# Reading a nanobody interface, mutation by mutation

The starting design is a 119-residue nanobody modelled against pyridoxal phosphate homeostasis protein from Bacteroidota.

Starting design: QVQLQESGGGLVQAGGSLRLSCAASGSIGRIDIMGWYRQAPGKLRELVAAIDFFSLTDYADSVKGRFTISRDNAKNTVYLQMNSLKAEDTAVYYCNARYEGLYDDEDYWGQGTQVTVSS

Target: MAIKDKLAELKASLPAGVRLVAVSKTYPAEVVREAYDAGQRLFGENRPQEMDAKRQQLPADIEWHMIGHLQTNKVKLIAPYVSMIHSVDSAKLLGVINEQALKNNRVIDVLFEVHVAREESKHGWNEGELIAYLRGGEYRQMQGVRFRGLMGVATFTDDGSVVRDEFMRLNGLFSRLRHDFFGRDFDTLSMGMSGDYLQAIACGGNMVRIGSLIFGARNYV

Here is the predicted structure of the unmutated complex.
């Protein structure tokens, strides 16, 4: 099954208004080019060095999304071109993104990564921590970023009620922050991956991050 | 963690058939892709067949028309029906399950099952 056919099947499963980020991590630029030739423009990467290497080999109208952990010293590598950073999980990182965006005469779209899963993680704001930061007001001074919404990852489990509760909690926070701190530009709820994107959409997600259902199995291991 | 248990390998004459099974168990979310790889001595482990969440299939060119991958969602089980077997199909066959996490990709492997095709 060709990548174009896998993309077509996947896109047929997505309601209007749900955007697809094709997760291209671990795939070479030639494989990414197949999805591009099939019309895909949003691609997600976990590692800024890998994103930058692929960007240099691929058409300039790709919208690159940084979806994995972003170290502050790596922001400069992607700041000149990145379309959206999903993985903003600290005030320090946000400040570095803002600074690098201004140096590049850009405004970079960002999502706050919020931790909702049961697994312990070093990544993601907890809800109370994020709200406390926003009440402090420092973010209002930042002219290099545009706050577009939230990103989250559900627990890896076959228990659908756990996943639904976590996605609903993230949606609840999204709605609250849009109302209390932001406005209509806060319009992106990035949740749902290959294993749970239909449930994420049912819970109000409007941006999904899918890799293996597009790019398939590897030919050799 | 996910555990994969293969069964169905063995010795078969050329032209014969075998059916491999792979059952997934443990704490699992929805499996993105399950499939079969094979490895002959001195060679890389190569894809034989894969099936995704939508039941879309991929086959190696060398097995197209002879092998069929299928799934039983109620049993979390994937099958490989191998028909018209040839000597070059002799290998250890490994079940693979792939999960795509935000931070960690996970590949799970079975222990392997030997398929030997004699002429």

The binder's CDR1 loop sits by target S194 and G195, and CDR2 lies against the target's first helix. CDR3 reaches toward target K25, I67 and E113, while framework residues meet the target's C-terminal tail.

Residues belong to the binder unless marked as the target's, and numbering is sequential rather than by an antibody scheme. All structures and binding effects here are predictions, not measurements. Each round mutates the working design, the best one so far.

## Round 1

Is G to F at position 29 a gain, a loss or neutral for binding?

Result: A predicted gain, and it is carried forward. G29 only brushes target F156, T157 and D158, whereas the new ring rests against target D158. The added contact probably outweighs a hydrogen bond lost between D32 and target G195.

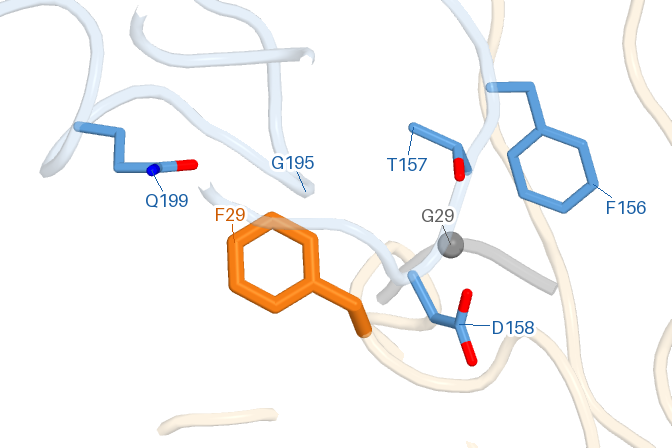
G (gray) to F (orange) at position 29, with target F156, T157 and D158 in blue. The close-ups each come from a single predicted structure, whose polar contacts are dashed; only those that persist from model to model count as bonds in the text.

## Round 2

Would a variant with F to I at position 53, Y to S at 103 and Y to M at 108 bind better or worse than the working design?

Result: Worse; predicted binding drops. S103 makes backbone hydrogen bonds to target K25 and N46 but gives up tyrosine's contacts with target G68, H69, E113 and H123. Residue 53 shifts from target L198 to L213, and M108 has no lasting contact. Losing the Y103 ring is one plausible cause.

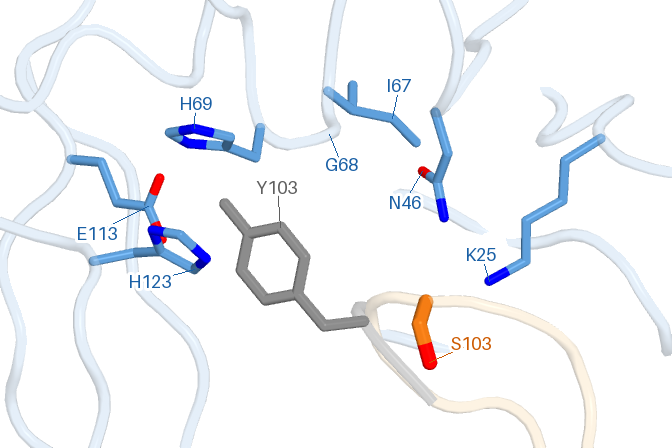
Y to S at position 103, with target H69, E113 and H123.

## Round 3

Are R to N at position 30, D to Q at 32 and D to M at 58 together expected to enhance or reduce affinity?

Result: Expected to reduce it greatly. The original residues supply salt bridges from R30 to target D196 and from D58 to target K6, plus a hydrogen bond from D32 to target S212. The variant cannot be placed reliably, so its contacts are unknown.

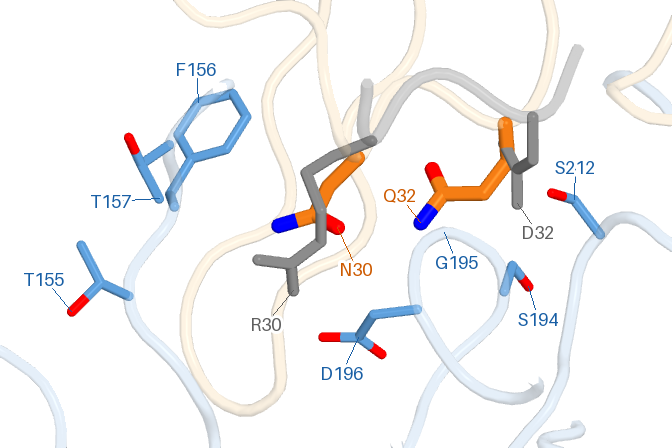
R to N at position 30 and D to Q at 32, with target D196 and S212.

## Round 4

Any binding benefit from L to N at position 56, L to S at 102 and Y to S at 108?

Result: None; the set is a large predicted liability. L56 normally lies against target M1, K6 and E9, and L102 against target I67, M151 and V153. Small polar replacements probably sacrifice hydrophobic contact, though no dependable model of the complex emerges.

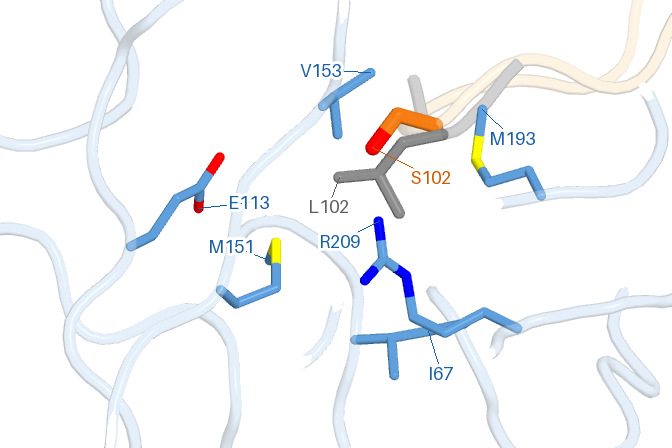
L to S at position 102, with target I67, M151 and V153.

## Round 5

Gain, loss or neutral: how would you label Y to H at position 103?

Result: A predicted loss. Histidine keeps the hydrogen bond to target E113 and still touches target G68 and H123, but no longer packs against target H69 or E113. The larger ring's coverage seems to matter.

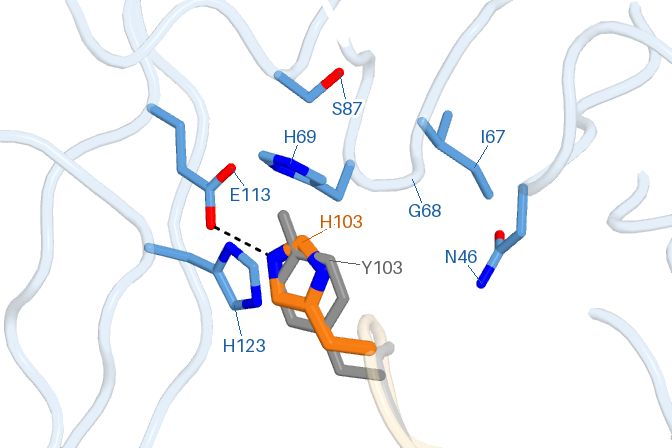
Y to H at position 103, with target G68, H69, E113 and H123.

## Round 6

If you ordered the variant with R to G at position 30, should you expect better or worse binding?

Result: Neither; it is predicted to be about the same and is not kept. Glycine loses the salt bridge to target D196 and a hydrogen bond to target T155, while F29 picks up target V163. Arginine's contacts appear dispensable.

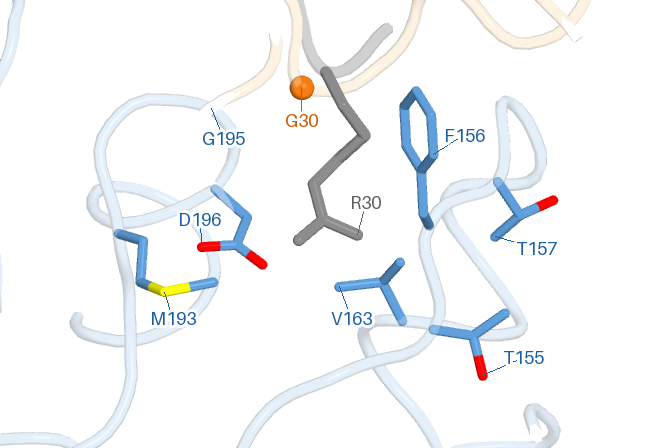
R to G at position 30, with target T155, V163 and D196.

## Round 7

Is D to P at position 32 expected to enhance or reduce affinity?

Result: Expected to enhance it greatly, so it joins the working design. Proline stays against target S194 and L213 but gives up the hydrogen bond to target S212, which E100 gains. I31 also meets target F156. Proline may hold CDR1 in a useful shape, and removing a negative charge near E100 may help.

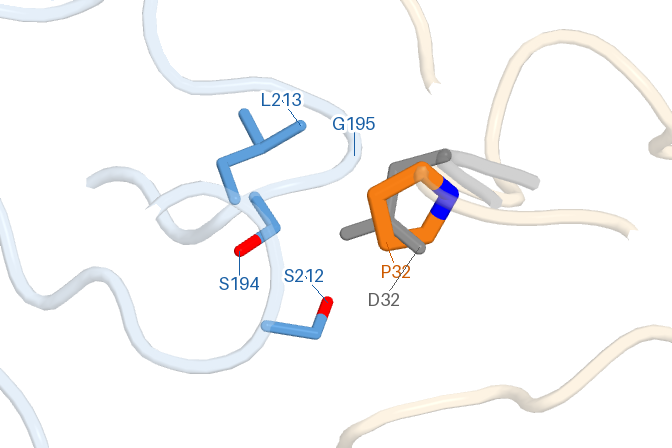
D to P at position 32, with target S194, S212 and L213.

## Round 8

Any binding benefit from D to R at position 58?

Result: None; it is a severe predicted liability. D58 forms a salt bridge with target K6 and a hydrogen bond to the backbone of target M1. Arginine probably repels that lysine, although the variant's placement is too uncertain to show this.

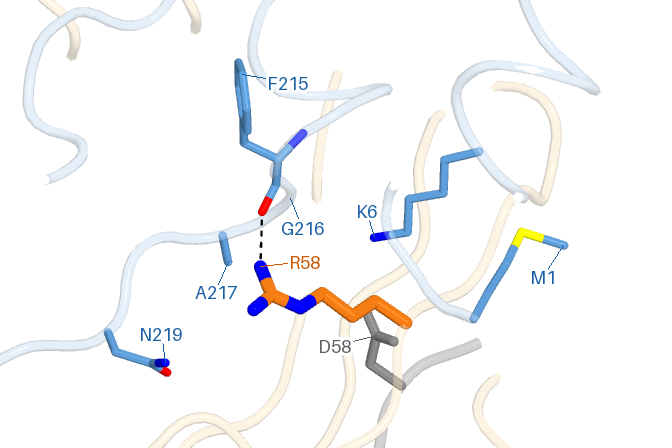
D to R at position 58, with target M1 and K6.

## Round 9

Is the combination of R to G at position 30, R to Q at 98 and E to R at 106 a gain, a loss or neutral?

Result: A predicted gain, and all three are carried forward. Q98 replaces a positive charge beside target R218 with a hydrogen bond to its backbone. Where E106 has no stable partner, R106 pairs with target E119 and touches target F156. G30 sheds arginine's hydrogen bonds. Better charge matching is a likely explanation, but neither Q98 nor R106 is introduced alone.

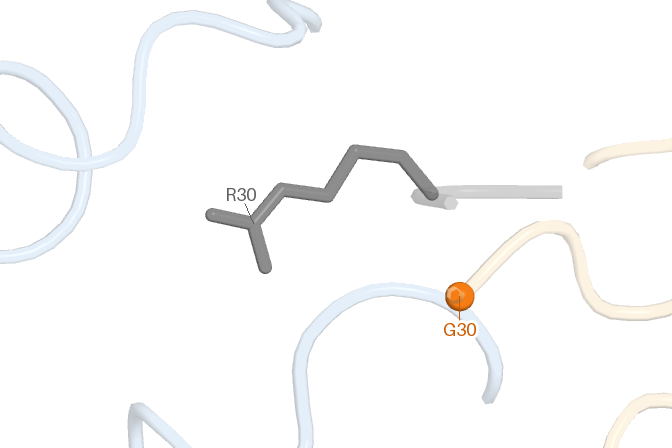
R to G at position 30, with the old binder overlaid on the new pose and no target residue near enough to draw.

## Round 10

Suppose you are considering the variant with Q to E at position 98. Is it predicted to hold the target more or less tightly than the working design?

Result: Less tightly; predicted binding drops. Glutamate keeps the contacts with target A217 and R218, but N96 and D107 lose contacts with target Y220, and D105 loses its salt bridge to target K25. Another negative charge may unsettle this acidic loop.

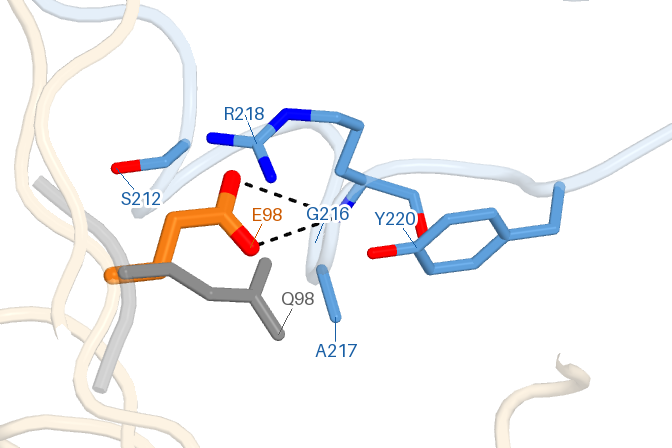
Q to E at position 98, with target A217, R218 and Y220.

## Round 11

Should D to E at position 52, Y to F at 99 and Y to F at 103 enhance or reduce affinity?

Result: They are expected to reduce it sharply. E52 adds a salt bridge to target K6, and F99 keeps tyrosine's contacts. F103, lacking the hydroxyl, loses the hydrogen bond to target E113 and touches only target H123. That hydroxyl may anchor the ring, but L47, F53 and F54 also lose contacts, so the cause is uncertain.

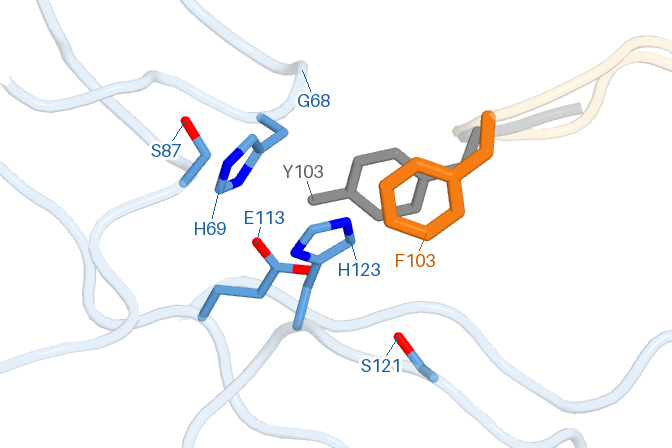
Y to F at position 103, with target E113 and H123.

## Round 12

Any binding benefit from E to D at position 100?

Result: No predicted benefit and no harm, so E100 stays. The shorter acid keeps the hydrogen bonds to target S194, G211 and S212, trading some packing for a salt bridge with target R218. Either carboxylate seems to suit this site.

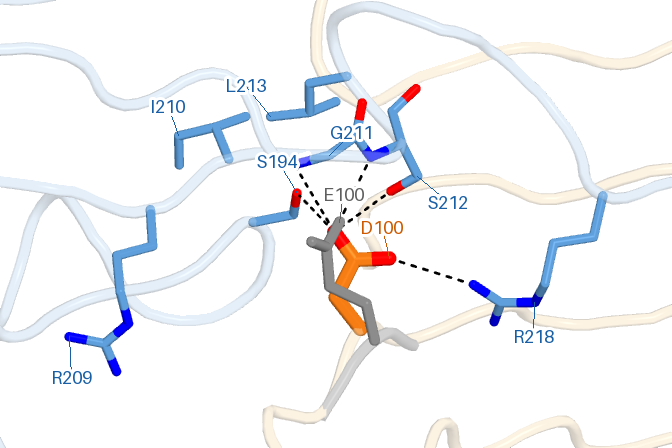
E to D at position 100, with target S194, G211, S212 and R218.

## Round 13

Gain, loss or neutral for T to Y at position 57, Q to I at 98 and D to Y at 107?

Result: A large predicted loss. Y57 retains the backbone hydrogen bond to target M1, but I98 loses glutamine's bond to target R218. Y107 touches target V221 at the expense of a salt bridge to target R218 and a hydrogen bond to target Y220. This stretch of the tail probably prefers polar partners.

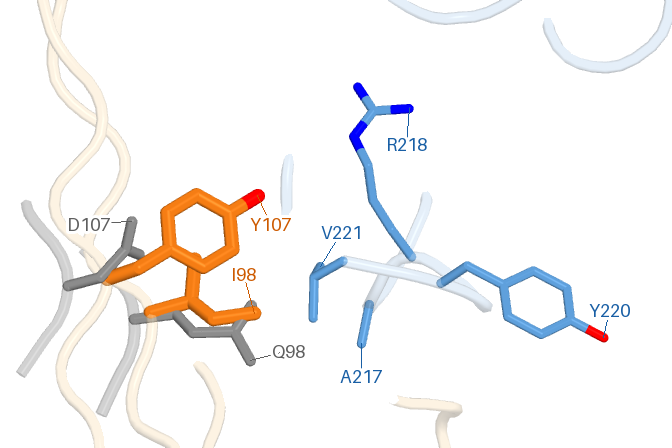
Q to I at position 98 and D to Y at 107, with target R218, Y220 and V221.

## Round 14

Would a variant with P to I at position 32 bind better or worse?

Result: Worse; modelled binding drops. Isoleucine keeps target S194 and exchanges target G195 for S212 and L213, while N96 loses its hydrogen bond to target Y220. Since isoleucine still makes ample contact, proline's advantage may lie in restraining the backbone.

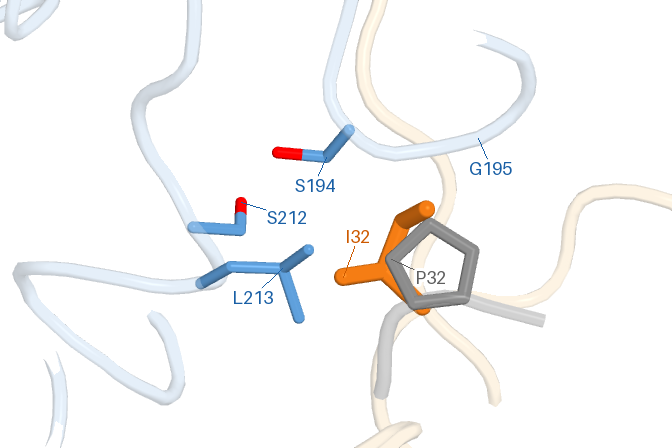
P to I at position 32, with target S194, G195, S212 and L213.

## Round 15

Are F to V at position 53, E to I at 100 and L to V at 102 expected to enhance or reduce affinity?

Result: Expected to reduce it greatly. I100 leans on target R218 and cannot reproduce the acid's hydrogen bonds to target S194, G211 and S212. Residue 53 trades target L198 for L213, and residue 102 trades target I67 and M151 for M193. The lost hydrogen bonds probably matter, though any of the three mutations may contribute.

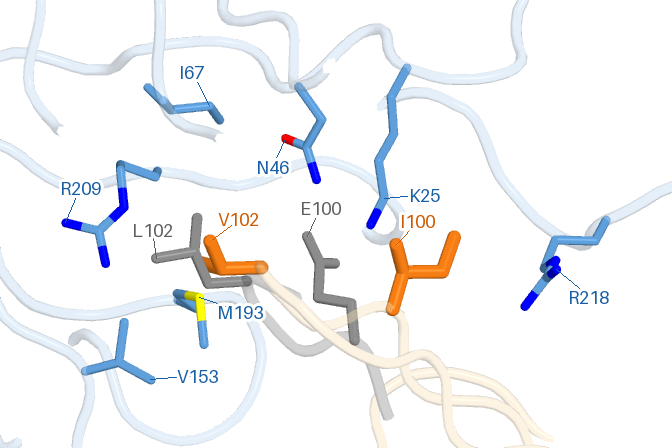
L to V at position 102 and E to I at 100, with target V153, M193 and R218.

## Round 16

Any binding benefit from F to M at position 54, N to V at 96 and L to V at 102?

Result: None; together they are a major predicted liability. M54 keeps target E9 but loses target L10 and S13. V96 drops the hydrogen bond to target Y220, and V102 again misses target I67 and M151. These separate losses may add up.

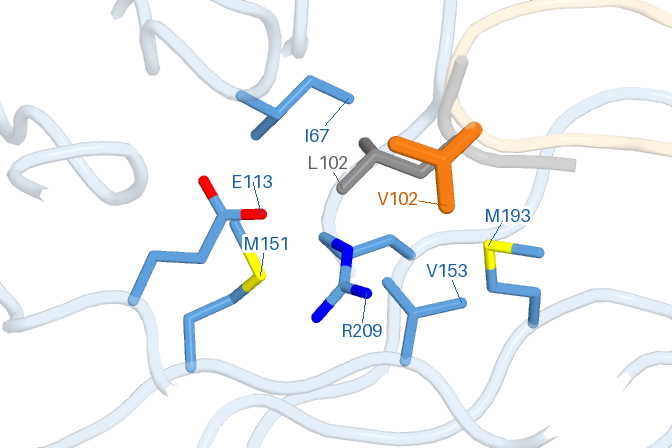
L to V at position 102, with target I67, M151, V153 and M193.

## Round 17

Is F to I at position 54 a gain, a loss or neutral?

Result: A large predicted loss. Like methionine, isoleucine reaches target E9 but not L10 or S13. New contacts from F53 to target Y197 and L213 do not compensate. The helix appears to favor a broad ring over hydrophobicity alone.

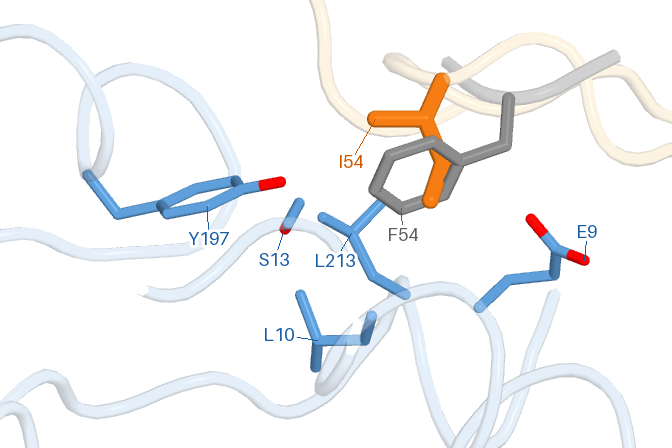
F to I at position 54, with target E9, L10 and S13.

## The final design

The best design comes from round 9 and is predicted to bind far better than the start. It carries G to F at position 29, R to G at 30, D to P at 32, R to Q at 98 and E to R at 106.

Final sequence: QVQLQESGGGLVQAGGSLRLSCAASGSIFGIPIMGWYRQAPGKLRELVAAIDFFSLTDYADSVKGRFTISRDNAKNTVYLQMNSLKAEDTAVYYCNAQYEGLYDDRDYWGQGTQVTVSS

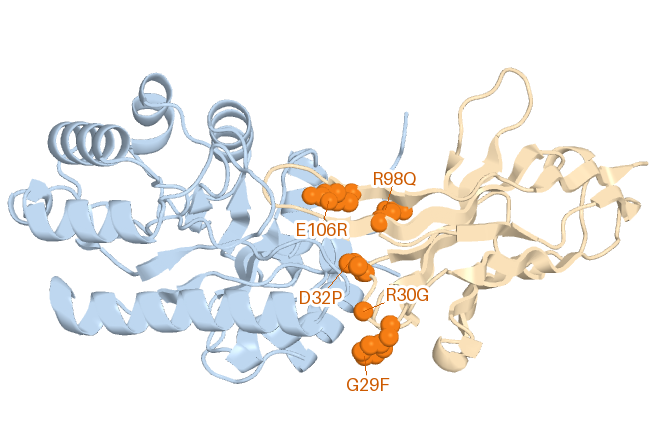
The final complex, with the target pale blue, the binder pale orange and side chains that differ from the start as orange spheres.

## What this target wants

In CDR1, the predictions favor proline at position 32 and phenylalanine at 29, with no need for arginine at 30. Against the target's first helix, they favor an aromatic ring at 54 and aspartate at 58. In CDR3, they favor tyrosine at 103 and accept either acid at 100.

Combined mutations suggest, less certainly, leucine at 102 for the hydrophobic patch, neutral polar glutamine at 98 and aspartate at 107 beside target R218, and arginine at 106 facing target E119.

The predictions argue against a positive charge at 58, a negative charge at 98, a smaller ring at 103 and an aliphatic side chain at 54.